# Reading a Nanobody Interface: Notes on a Minor Capsid Protein

The target is the minor capsid protein of *Ligilactobacillus saerimneri*, possibly one domain of it. Its binding site poses a mixed chemical problem. Exposed aromatic and aliphatic side chains offer greasy contact area, but asparagines and glutamates surround them. A binder has to cover the apolar parts while still answering the polar groups at their edges.

The structures and the outcomes described here are all computed, not measured; they are plausible but unverified.

Target sequence: MDLADQIQDKINALDLGITVDQGYLTGKQATEVVLYSLPGGTVVEEDFAGNKTERYMFEVTMRSQDQELINRTLFKIAELINDPNFTLTSNDNSFYFTDIEMLGFPHVVSIDVEEFAVYSLDFAVTIDVMNNSKG

Starting nanobody sequence: QVQLVESGGGLVQAGGSLRLSCAASGFTSDILAMAWYRQAPGKEREWVAAIFVSSGSTKYADSVKGRFTISRDNAKNTVYLQMNSLKPEDTAVYYCYVNSDRIYWGQGTQVTVSA

The predicted pose of the binder on its target:
């Protein structure tokens, strides 16, 4: 299922000045932005044919000493997520996009003594997954 | 100097209404968004409602959708939260949030909803 790839592509289509990678913050770069897919999506609904509505949680996490850069970057992503025309299209037909929901504005996770700040933007994506079992 | 001053909290019975306000002053950068968060005892601070300043677009947490309304007075840089049909579960300290050059928080106002 290419859901995370499609989210990443949408975010990287913004003019952010930095590339968002999938995974965890590594600390190997002075400024780093990652898209983290929380494990264990939730089945919200299932029909008689076995088609499911599923809800998946995501975090965009950014680390930098420049808090204004973090704030501007994550706010642009928040504006994308809240655009009423936002949509995702699977390249392998593994899902159909239903909804995206911001779970809060960007918030501070940590700031260390060297002034590296970590902020997170949390959101949920709801999709329909068709039952591929041929009956 | 940036200041956020919340007001309008208090004690109210279930089914009642309150209107919170947050007056924002001292900003030298554009305000991008204003929001309300809340924190009940023993719980994490949670998002309640938000308004994007440029578009005027509003968003709500599912738990308050249809009962709470966020609005903004552009001339005064003041954000409001109209809280209707209040429930004991809405009891919390409510915090003003402003996104500008960085994130700013108010000191909070207590809302207590009695059964």
């Amino acid at each position: 299922m290419d859901l995370a790839d499609q989210i990443q592509d949408k975010i990287n289509a913004l003019d952010l000045g930095i590339t968002v990678d999938q995974g965890y913050l590594t600390g190997k770069q002075a400024t780093e932005v990652v898209l983290y897919s929380l494990p264990g999506g939730t089945v919200v609904e299932e029909d008689f044919a076995g088609n499911k509505t599923e809800r998946y949680m995501f975090e965009v996490t950014m680390r930098s000493q420049d808090q204004e850069l973090i704030n501007r970057t994550l706010f642009k992503i928040a504006e994308l997520i809240n655009d009423p025309n936002f949509t995702l299209t699977s390249n392998d037909n593994s899902f159909y996009f239903t909804d995206i929901e911001m779970l809060g504005f960007p918030h501070v996770v940590s700031i260390d003594v060297e002034e590296f700040a970590v902020y997170s933007l949390d959101f949920a994506v709801t999709i329909d997954v068709m039952n591929n079992s041929k009956g | 100097q940036v200041q956020l001053v919340e007001s309008g909290g208090g004690l109210v019975q279930a089914g009642g209404s309150l209107r919170l306000s947050c007056a924002a002053s001292g900003f030298t950068s554009d305000i991008l968004a204003m929001a309300w968060y809340r924190q009940a005892p023993g719980k994490e601070r949670e998002w309640v409602a938000a308004i994007f300043v440029s578009s005027g677009s509003t968003k709500y947490a599912d738990s308050v959708k249809g009962r709470f309304t966020i609005s903004r007075d552009n001339a005064k840089n003041t954000v409001y939260l109209q809280m209707n049909s209040l429930k004991p579960e809405d009891t919390a300290v409510y915090y003003c949030y402003v996104n500008s050059d960085r994130i700013y928080w108010g000191q909070g106002t207590q809302v207590t909803v009695s059964a």

Numbering is sequential along each chain, not a standard antibody scheme. On the target, Asn71, Phe75, Ala78, Glu79 and Asn82 lie in helices, while Phe105 and Pro106 lie in a loop. In the starting model, the nanobody's Phe52 spans both regions. "The template" means the best design so far, and each variant is compared with it.

## Around the Phe105 loop

As a variant of the template, A50Y is predicted to be a weaker binder of the target. Binder residue 50 sits in CDR2, where the small Ala50 rests against target Phe105. The model does not settle on a position for Tyr50, so the contacts cannot say what goes wrong. One inference is that the much larger side chain is poorly accommodated in this template, which stays as it is.

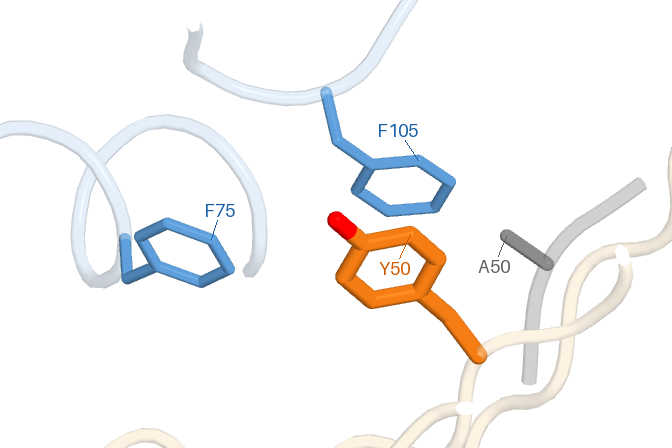
A50Y in close-up, with the old side chain in gray, the new one in orange and target residues Phe75 and Phe105 in blue. Each close-up shows one of several predicted models, with close polar atoms joined by dashes; the text follows the consensus of the predictions, so the two can differ.

The short version for Y97W: likely worse binding. Tyr97, in CDR3, lies against target Phe105, and its side chain hydrogen-bonds to the backbone of Pro106. Trp97 has no clearly predicted placement. Trp is aromatic too, but it is bulkier and lacks the Tyr hydroxyl, so losing that hydrogen bond is a reasonable suspect. The template keeps Tyr97.

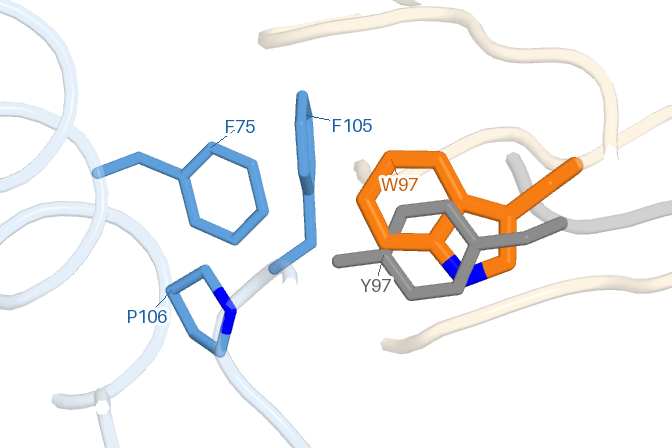
Y97W in close-up, with target residues Phe75, Phe105 and Pro106.

## Between the helix and the loop

Our model estimates that F52T and N99Q, made together, diminish binding. Phe52, in CDR2, touches target Phe75, Ala78, Glu79, Asn82 and Phe105; Asn99, in CDR3, hydrogen-bonds to target Asn71. Neither Thr52 nor Gln99 is placed reliably. Thr is smaller and more polar than Phe, which may cost apolar contact, but the pair cannot show which substitution matters more. Neither is carried forward.

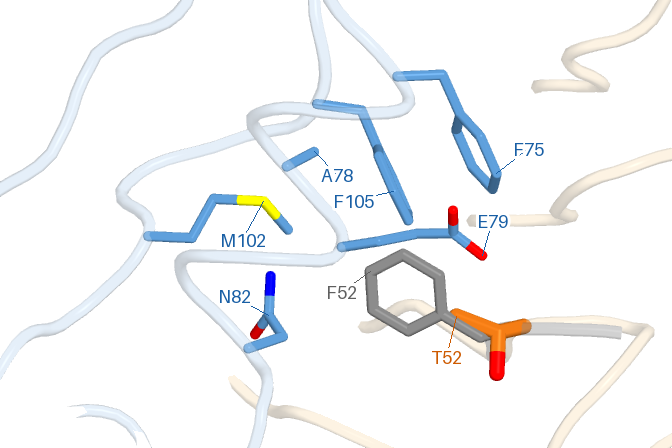
F52T, laid onto the earlier design's pose, with target residues including Phe75, Ala78, Glu79, Asn82 and Phe105.

Predicted binding change for F52R: a decrease. The substitution puts a long, positively charged side chain where Phe52 meets the helix and the loop. Glu79 is nearby and could in principle attract it, yet the model gives no dependable position for Arg52. A likely reason for the loss is that a charged chain replaces apolar, aromatic surface. Phe52 stays in the template.

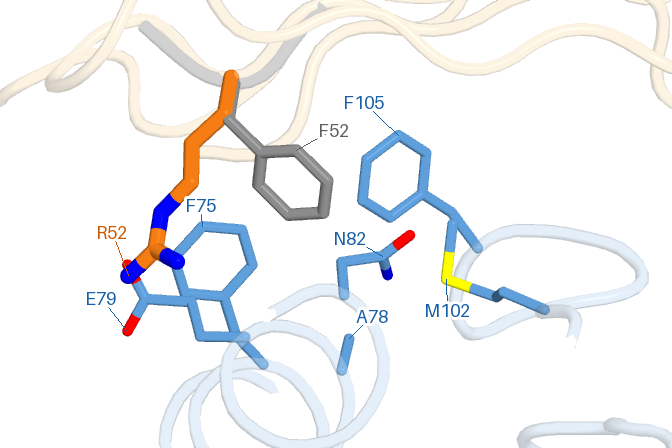
F52R, laid onto the earlier design's pose, with target residues including Phe75, Ala78, Glu79, Asn82 and Phe105.

Per the model, N99S probably enhances recognition of the target, and by a large margin. Ser99 keeps the hydrogen bond to target Asn71 and also touches Phe75. Nearby, Leu32 now reaches Asn71, Arg102 reaches Gln67, and Asp101 forms a backbone-to-backbone hydrogen bond with Glu68, while the backbone hydrogen bond from Ser100 to Asn71 disappears. The gain plausibly reflects added contact with Phe75 without loss of the polar link to Asn71. Ser99 enters the template.

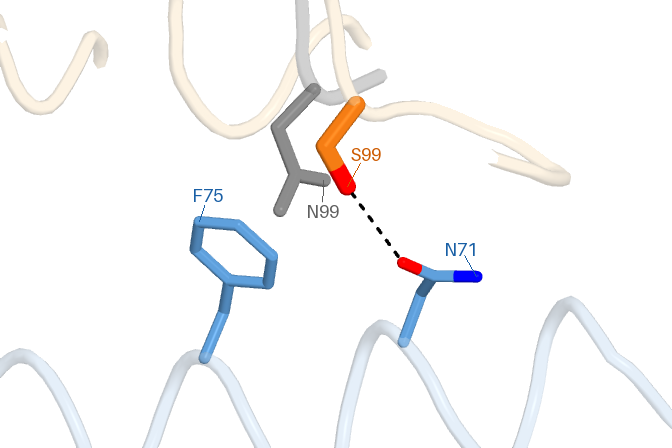
N99S in close-up, with target residues Asn71 and Phe75.

## The helix face from Phe75 to Asn82

F52I and its modelled consequence for complex formation: a loss. Ile52 still meets target Glu79, Asn82 and Phe105, but it no longer touches Phe75 or Ala78. Ile is apolar, like Phe, but smaller and not aromatic, so reduced apolar coverage of the helix is a sensible inference. The template retains Phe52.

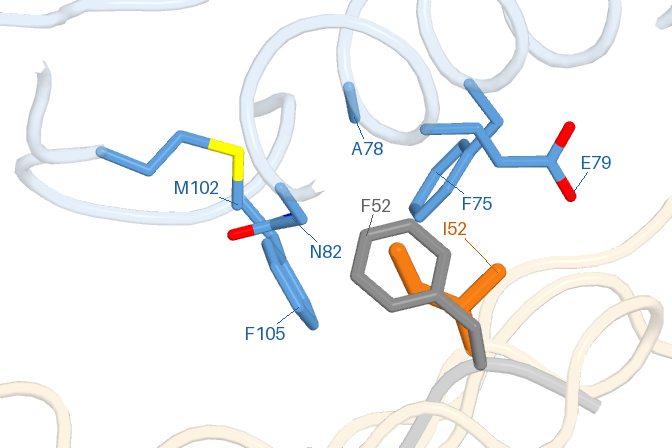
F52I in close-up, with target residues including Phe75, Ala78, Glu79, Asn82 and Phe105.

As a variant of the template, F52Y is predicted to be a far weaker binder of the target. This substitution keeps the aromatic ring and adds a hydroxyl. Tyr52 holds its contacts with Phe75, Glu79 and Phe105 and gains a hydrogen bond to Asn82, but loses Ala78. The added polarity may suit this largely apolar contact poorly, though the contacts alone do not explain so large a drop. Phe52 remains.

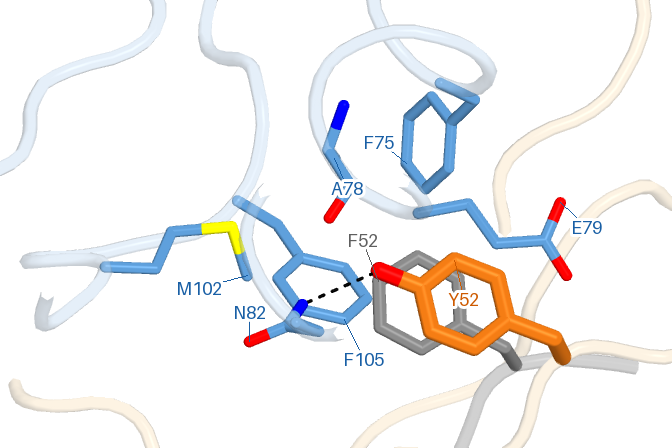
F52Y in close-up, with target residues including Phe75, Ala78, Glu79, Asn82 and Phe105.

## The CDR3 tip and its neighbors

The short version for D101W: likely worse binding. In the template, Asp101 lies against target Glu68 and shares a backbone-to-backbone hydrogen bond with it. Trp101 keeps both interactions and adds a hydrogen bond from its own backbone to Asn71. On paper nothing is lost, so the listed contacts do not explain the result. Asp101 stays.

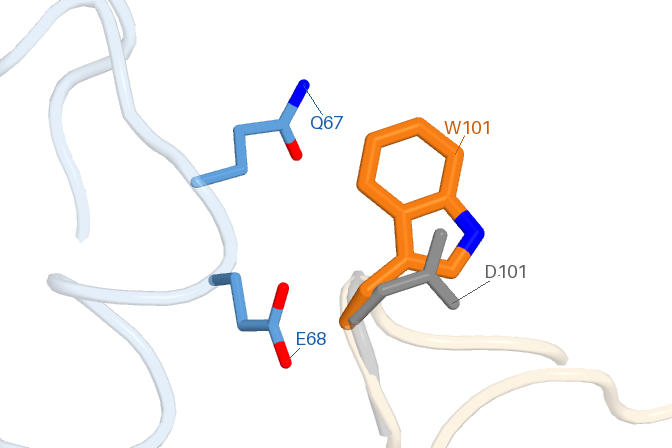
D101W in close-up, with target residues Gln67 and Glu68.

Our model estimates that F52V and S99F, made together, greatly diminish binding. Val52 replaces the broad Phe52 contact, and Phe99 replaces a Ser that hydrogen-bonds to target Asn71 and touches Phe75. Neither new side chain has a trustworthy position. Val is smaller than Phe, and Phe99 cannot make a side-chain hydrogen bond; either change could contribute, and their shares cannot be separated. The template is unchanged.

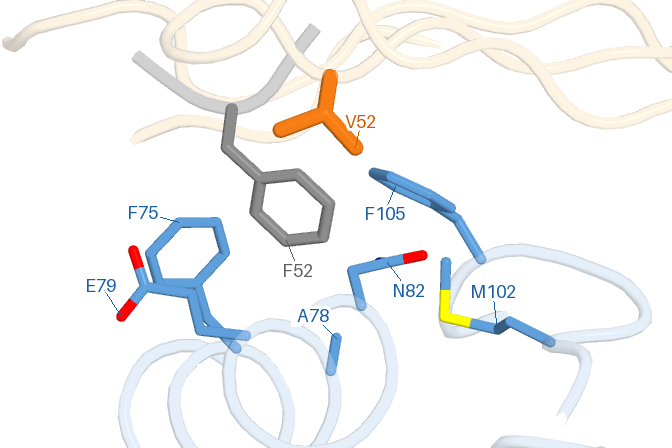
F52V in close-up, with target residues including Phe75, Ala78, Glu79, Asn82 and Phe105.

## CDR1 over Asn71, CDR2 beside Asn82

Predicted binding change for L32M: essentially none. Leu32, in CDR1, touches target Asn71, Arg72 and Phe75, and Met32 touches the same three. Two contacts elsewhere vanish, Tyr97 with Phe105 and Ile103 with His107, without a visible penalty. Leu and Met are both apolar and similar in size, which fits the neutral prediction. The template keeps Leu32.

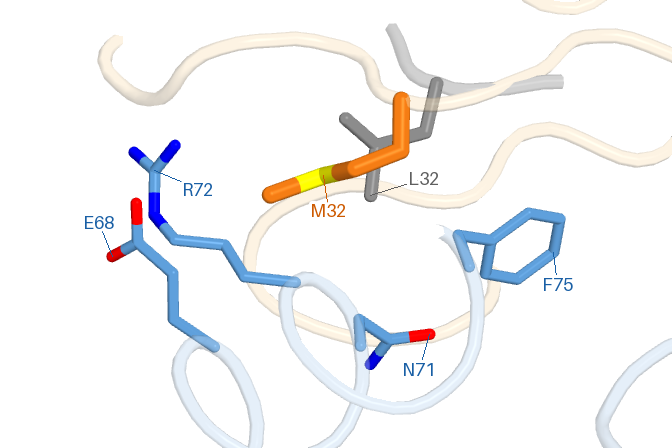
L32M in close-up, with target residues Glu68, Asn71, Arg72 and Phe75.

Per the model, A50Y, now made in the template carrying Ser99, probably enhances recognition of the target. Ala50 touches only Phe105. Tyr50 keeps that contact, adds Asn82 and Met102, and hydrogen-bonds to Asn82. Ala35 also gains contact with Phe105, while Lys59 loses Asn82. A larger side chain with both aromatic and polar character plausibly makes fuller use of this mixed surface. The earlier A50Y variant differs only in having Asn99, so the benefit appears to depend on context, for reasons the contacts do not reveal. Tyr50 joins Ser99 in the template.

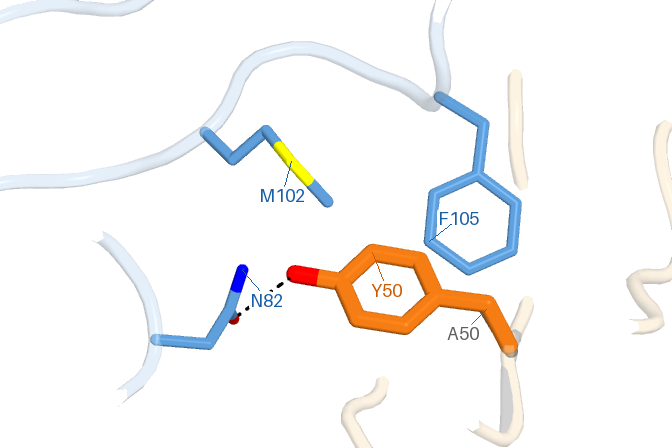
A50Y in close-up, with target residues Asn82, Met102 and Phe105.

S99L and its modelled consequence for complex formation: a large loss. Leu99 still touches target Asn71 and Phe75, but the side-chain hydrogen bond to Asn71 is gone. The backbone of Asp101 gains one to Asn71, while three other contacts disappear: Leu32 with Asn71, Ser54 with Glu79, and Tyr97 with Phe75. An apolar side chain probably leaves the polar Asn71 poorly answered. Ser99 stays.

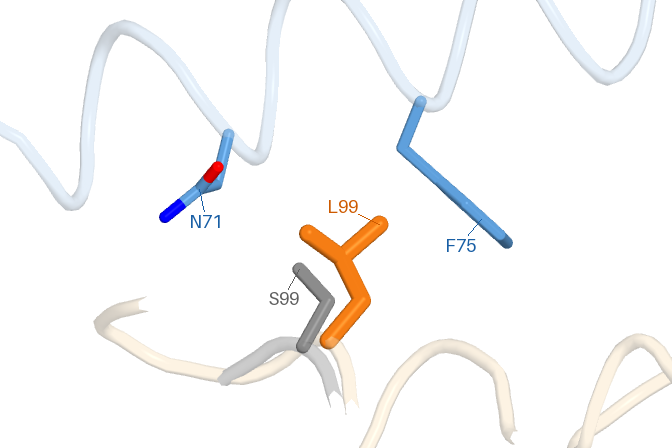
S99L in close-up, with target residues Asn71 and Phe75.

As a variant of the template, I51L is predicted to be about as effective a binder of the target. Residue 51, in CDR2, has only marginal contact with Phe105, before and after. The model also drops Leu32's contact with Phe75 and Tyr50's interactions with Asn82, losses that the neutral outcome does not reflect. Swapping one apolar residue for another of equal size at the margin plausibly matters little. Ile51 is kept.

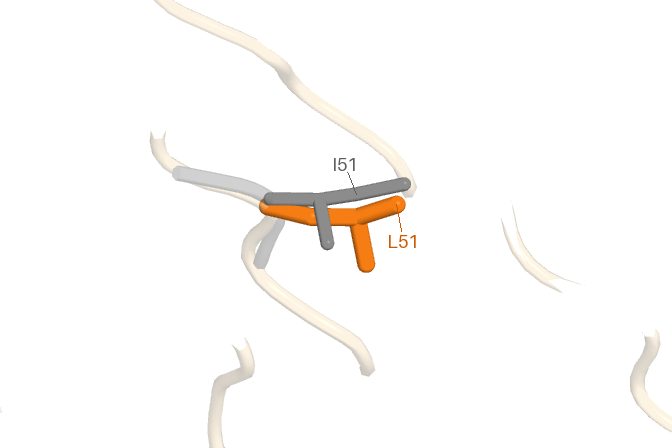
I51L in close-up, where no target residue is close enough to be drawn.

The short version for L32T: likely much worse binding. Leu32 touches target Asn71 and Phe75, whereas Thr32 has only a faint contact with Phe75. Asp101 gains a backbone hydrogen bond to Asn71 but loses Glu68, and Arg102 loses Gln67. Thr is smaller and more polar than Leu, so weaker apolar cover over Phe75 is a fair inference. Leu32 remains in the template.

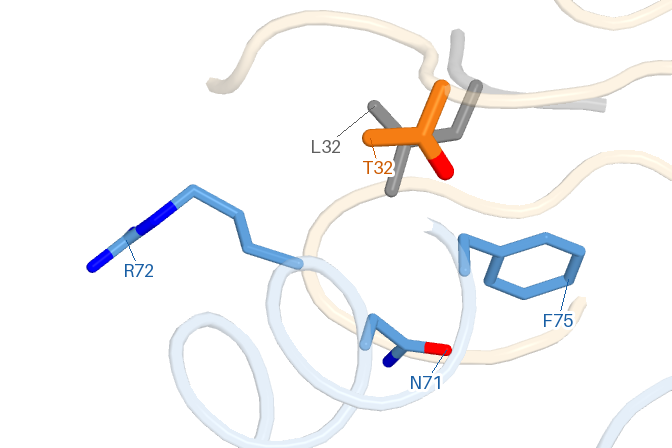
L32T in close-up, with target residues Asn71, Arg72 and Phe75.

## CDR1 and CDR3 together

Our model estimates that L32M and S99Y, made together, boost binding. Met32 keeps Leu32's contacts with target Asn71 and Phe75. Tyr99 touches Asn71, Phe75, Phe105 and Pro106, and its side chain hydrogen-bonds to the backbone of Asn71. The backbones of Ser100 and Asp101 add hydrogen bonds to Asn71, while Ala33 loses Phe75, Ala35 loses Phe105 and Ser54 loses Glu79. Tyr99 may help by joining aromatic contact to a polar link, but S99Y is not tested alone, and L32M was neutral in an earlier template. Both substitutions are carried forward, alongside Tyr50.

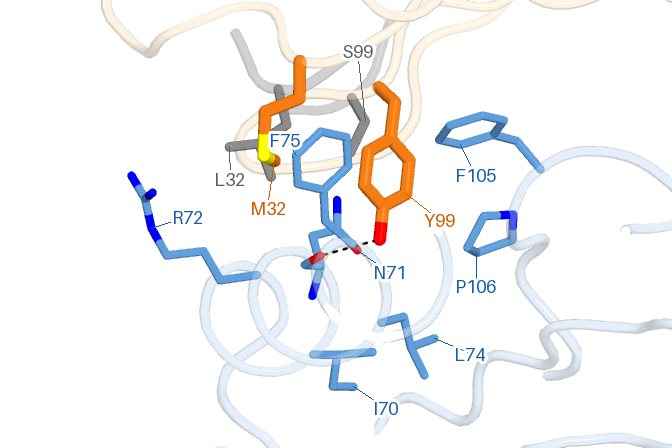
S99Y and L32M in close-up, with target residues including Asn71, Phe75, Phe105 and Pro106.

Predicted binding change for F52Q: a large decrease. Gln52 retains only Phe75 of the five target residues that Phe52 touches, and Arg102 also loses Gln67. Replacing an apolar ring with a polar, uncharged chain probably gives up much of the apolar contact. The template keeps Phe52.

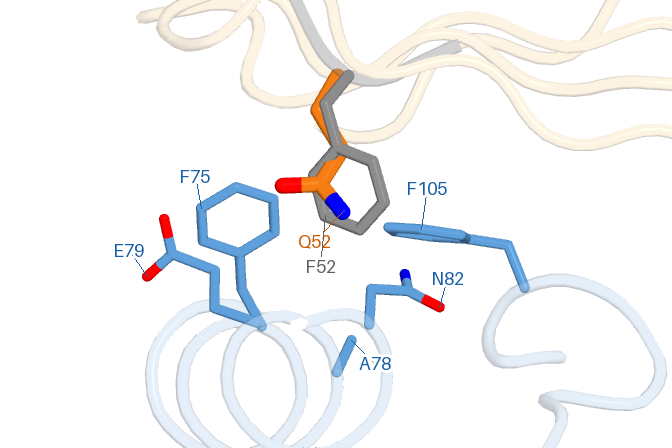
F52Q in close-up, with target residues Phe75, Ala78, Glu79, Asn82 and Phe105.

Per the model, M32T probably impairs recognition of the target, and severely. Met32 touches Asn71 and Phe75; Thr32 has no position the model commits to. Here too, the likely cost is a smaller, more polar side chain in place of an apolar one beside Phe75. Met32 stays.

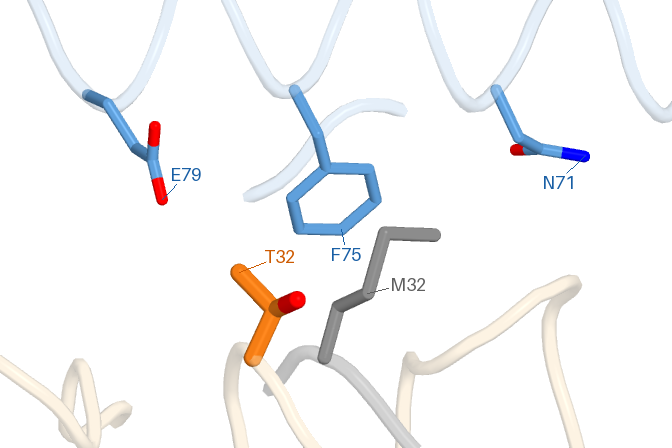
M32T in close-up, with target residues Asn71, Phe75 and Glu79.

The best design overall therefore carries L32M, A50Y and N99Y relative to the start, and is predicted to bind far better than it.

Final nanobody sequence: QVQLVESGGGLVQAGGSLRLSCAASGFTSDIMAMAWYRQAPGKEREWVAYIFVSSGSTKYADSVKGRFTISRDNAKNTVYLQMNSLKPEDTAVYYCYVYSDRIYWGQGTQVTVSA

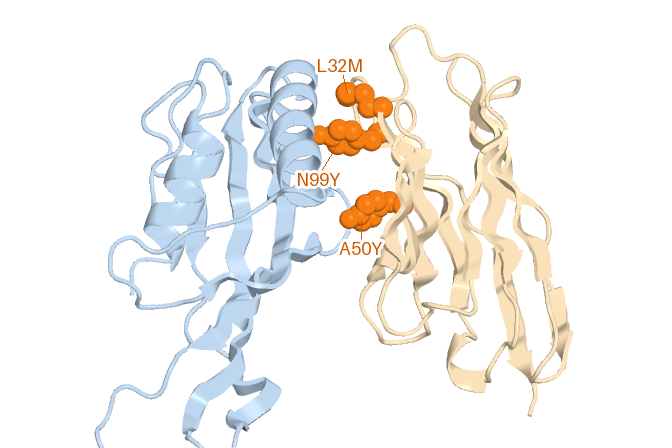
The whole final complex, with the target in pale blue, the binder in pale orange and the side chains that differ from the start as orange spheres.

## What this target wants from a binder

The predictions favor Phe at binder position 52, where it covers Phe75, Ala78, Glu79, Asn82 and Phe105. Every replacement tried there scores worse in the model, whether smaller, polar, charged or simply Tyr, although Thr and Val were tested only alongside a second substitution.

Position 32 favors an apolar side chain over Asn71 and Phe75. Leu and Met look interchangeable, and Thr is costly with either as the starting point.

Position 99 favors a side chain that can hydrogen-bond at Asn71 and also touch Phe75. Ser does this, and so does Tyr, though Tyr's benefit is seen only together with L32M. Leu is best avoided; Phe also looks unfavorable, but was tried only with F52V.

At position 50, Tyr is favored once Ser99 is present, but not in the original template, so a rejected substitution can merit a second look after its surroundings change. Tyr97 is best kept for Phe105 and Pro106, and Asp101 is best left alone, though the reason is unclear. Position 51 tolerates an exchange of Ile for Leu.

In short, the predictions favor apolar cover over Phe75 and Phe105, with polar groups kept for Asn71, Asn82 and the backbone of Pro106.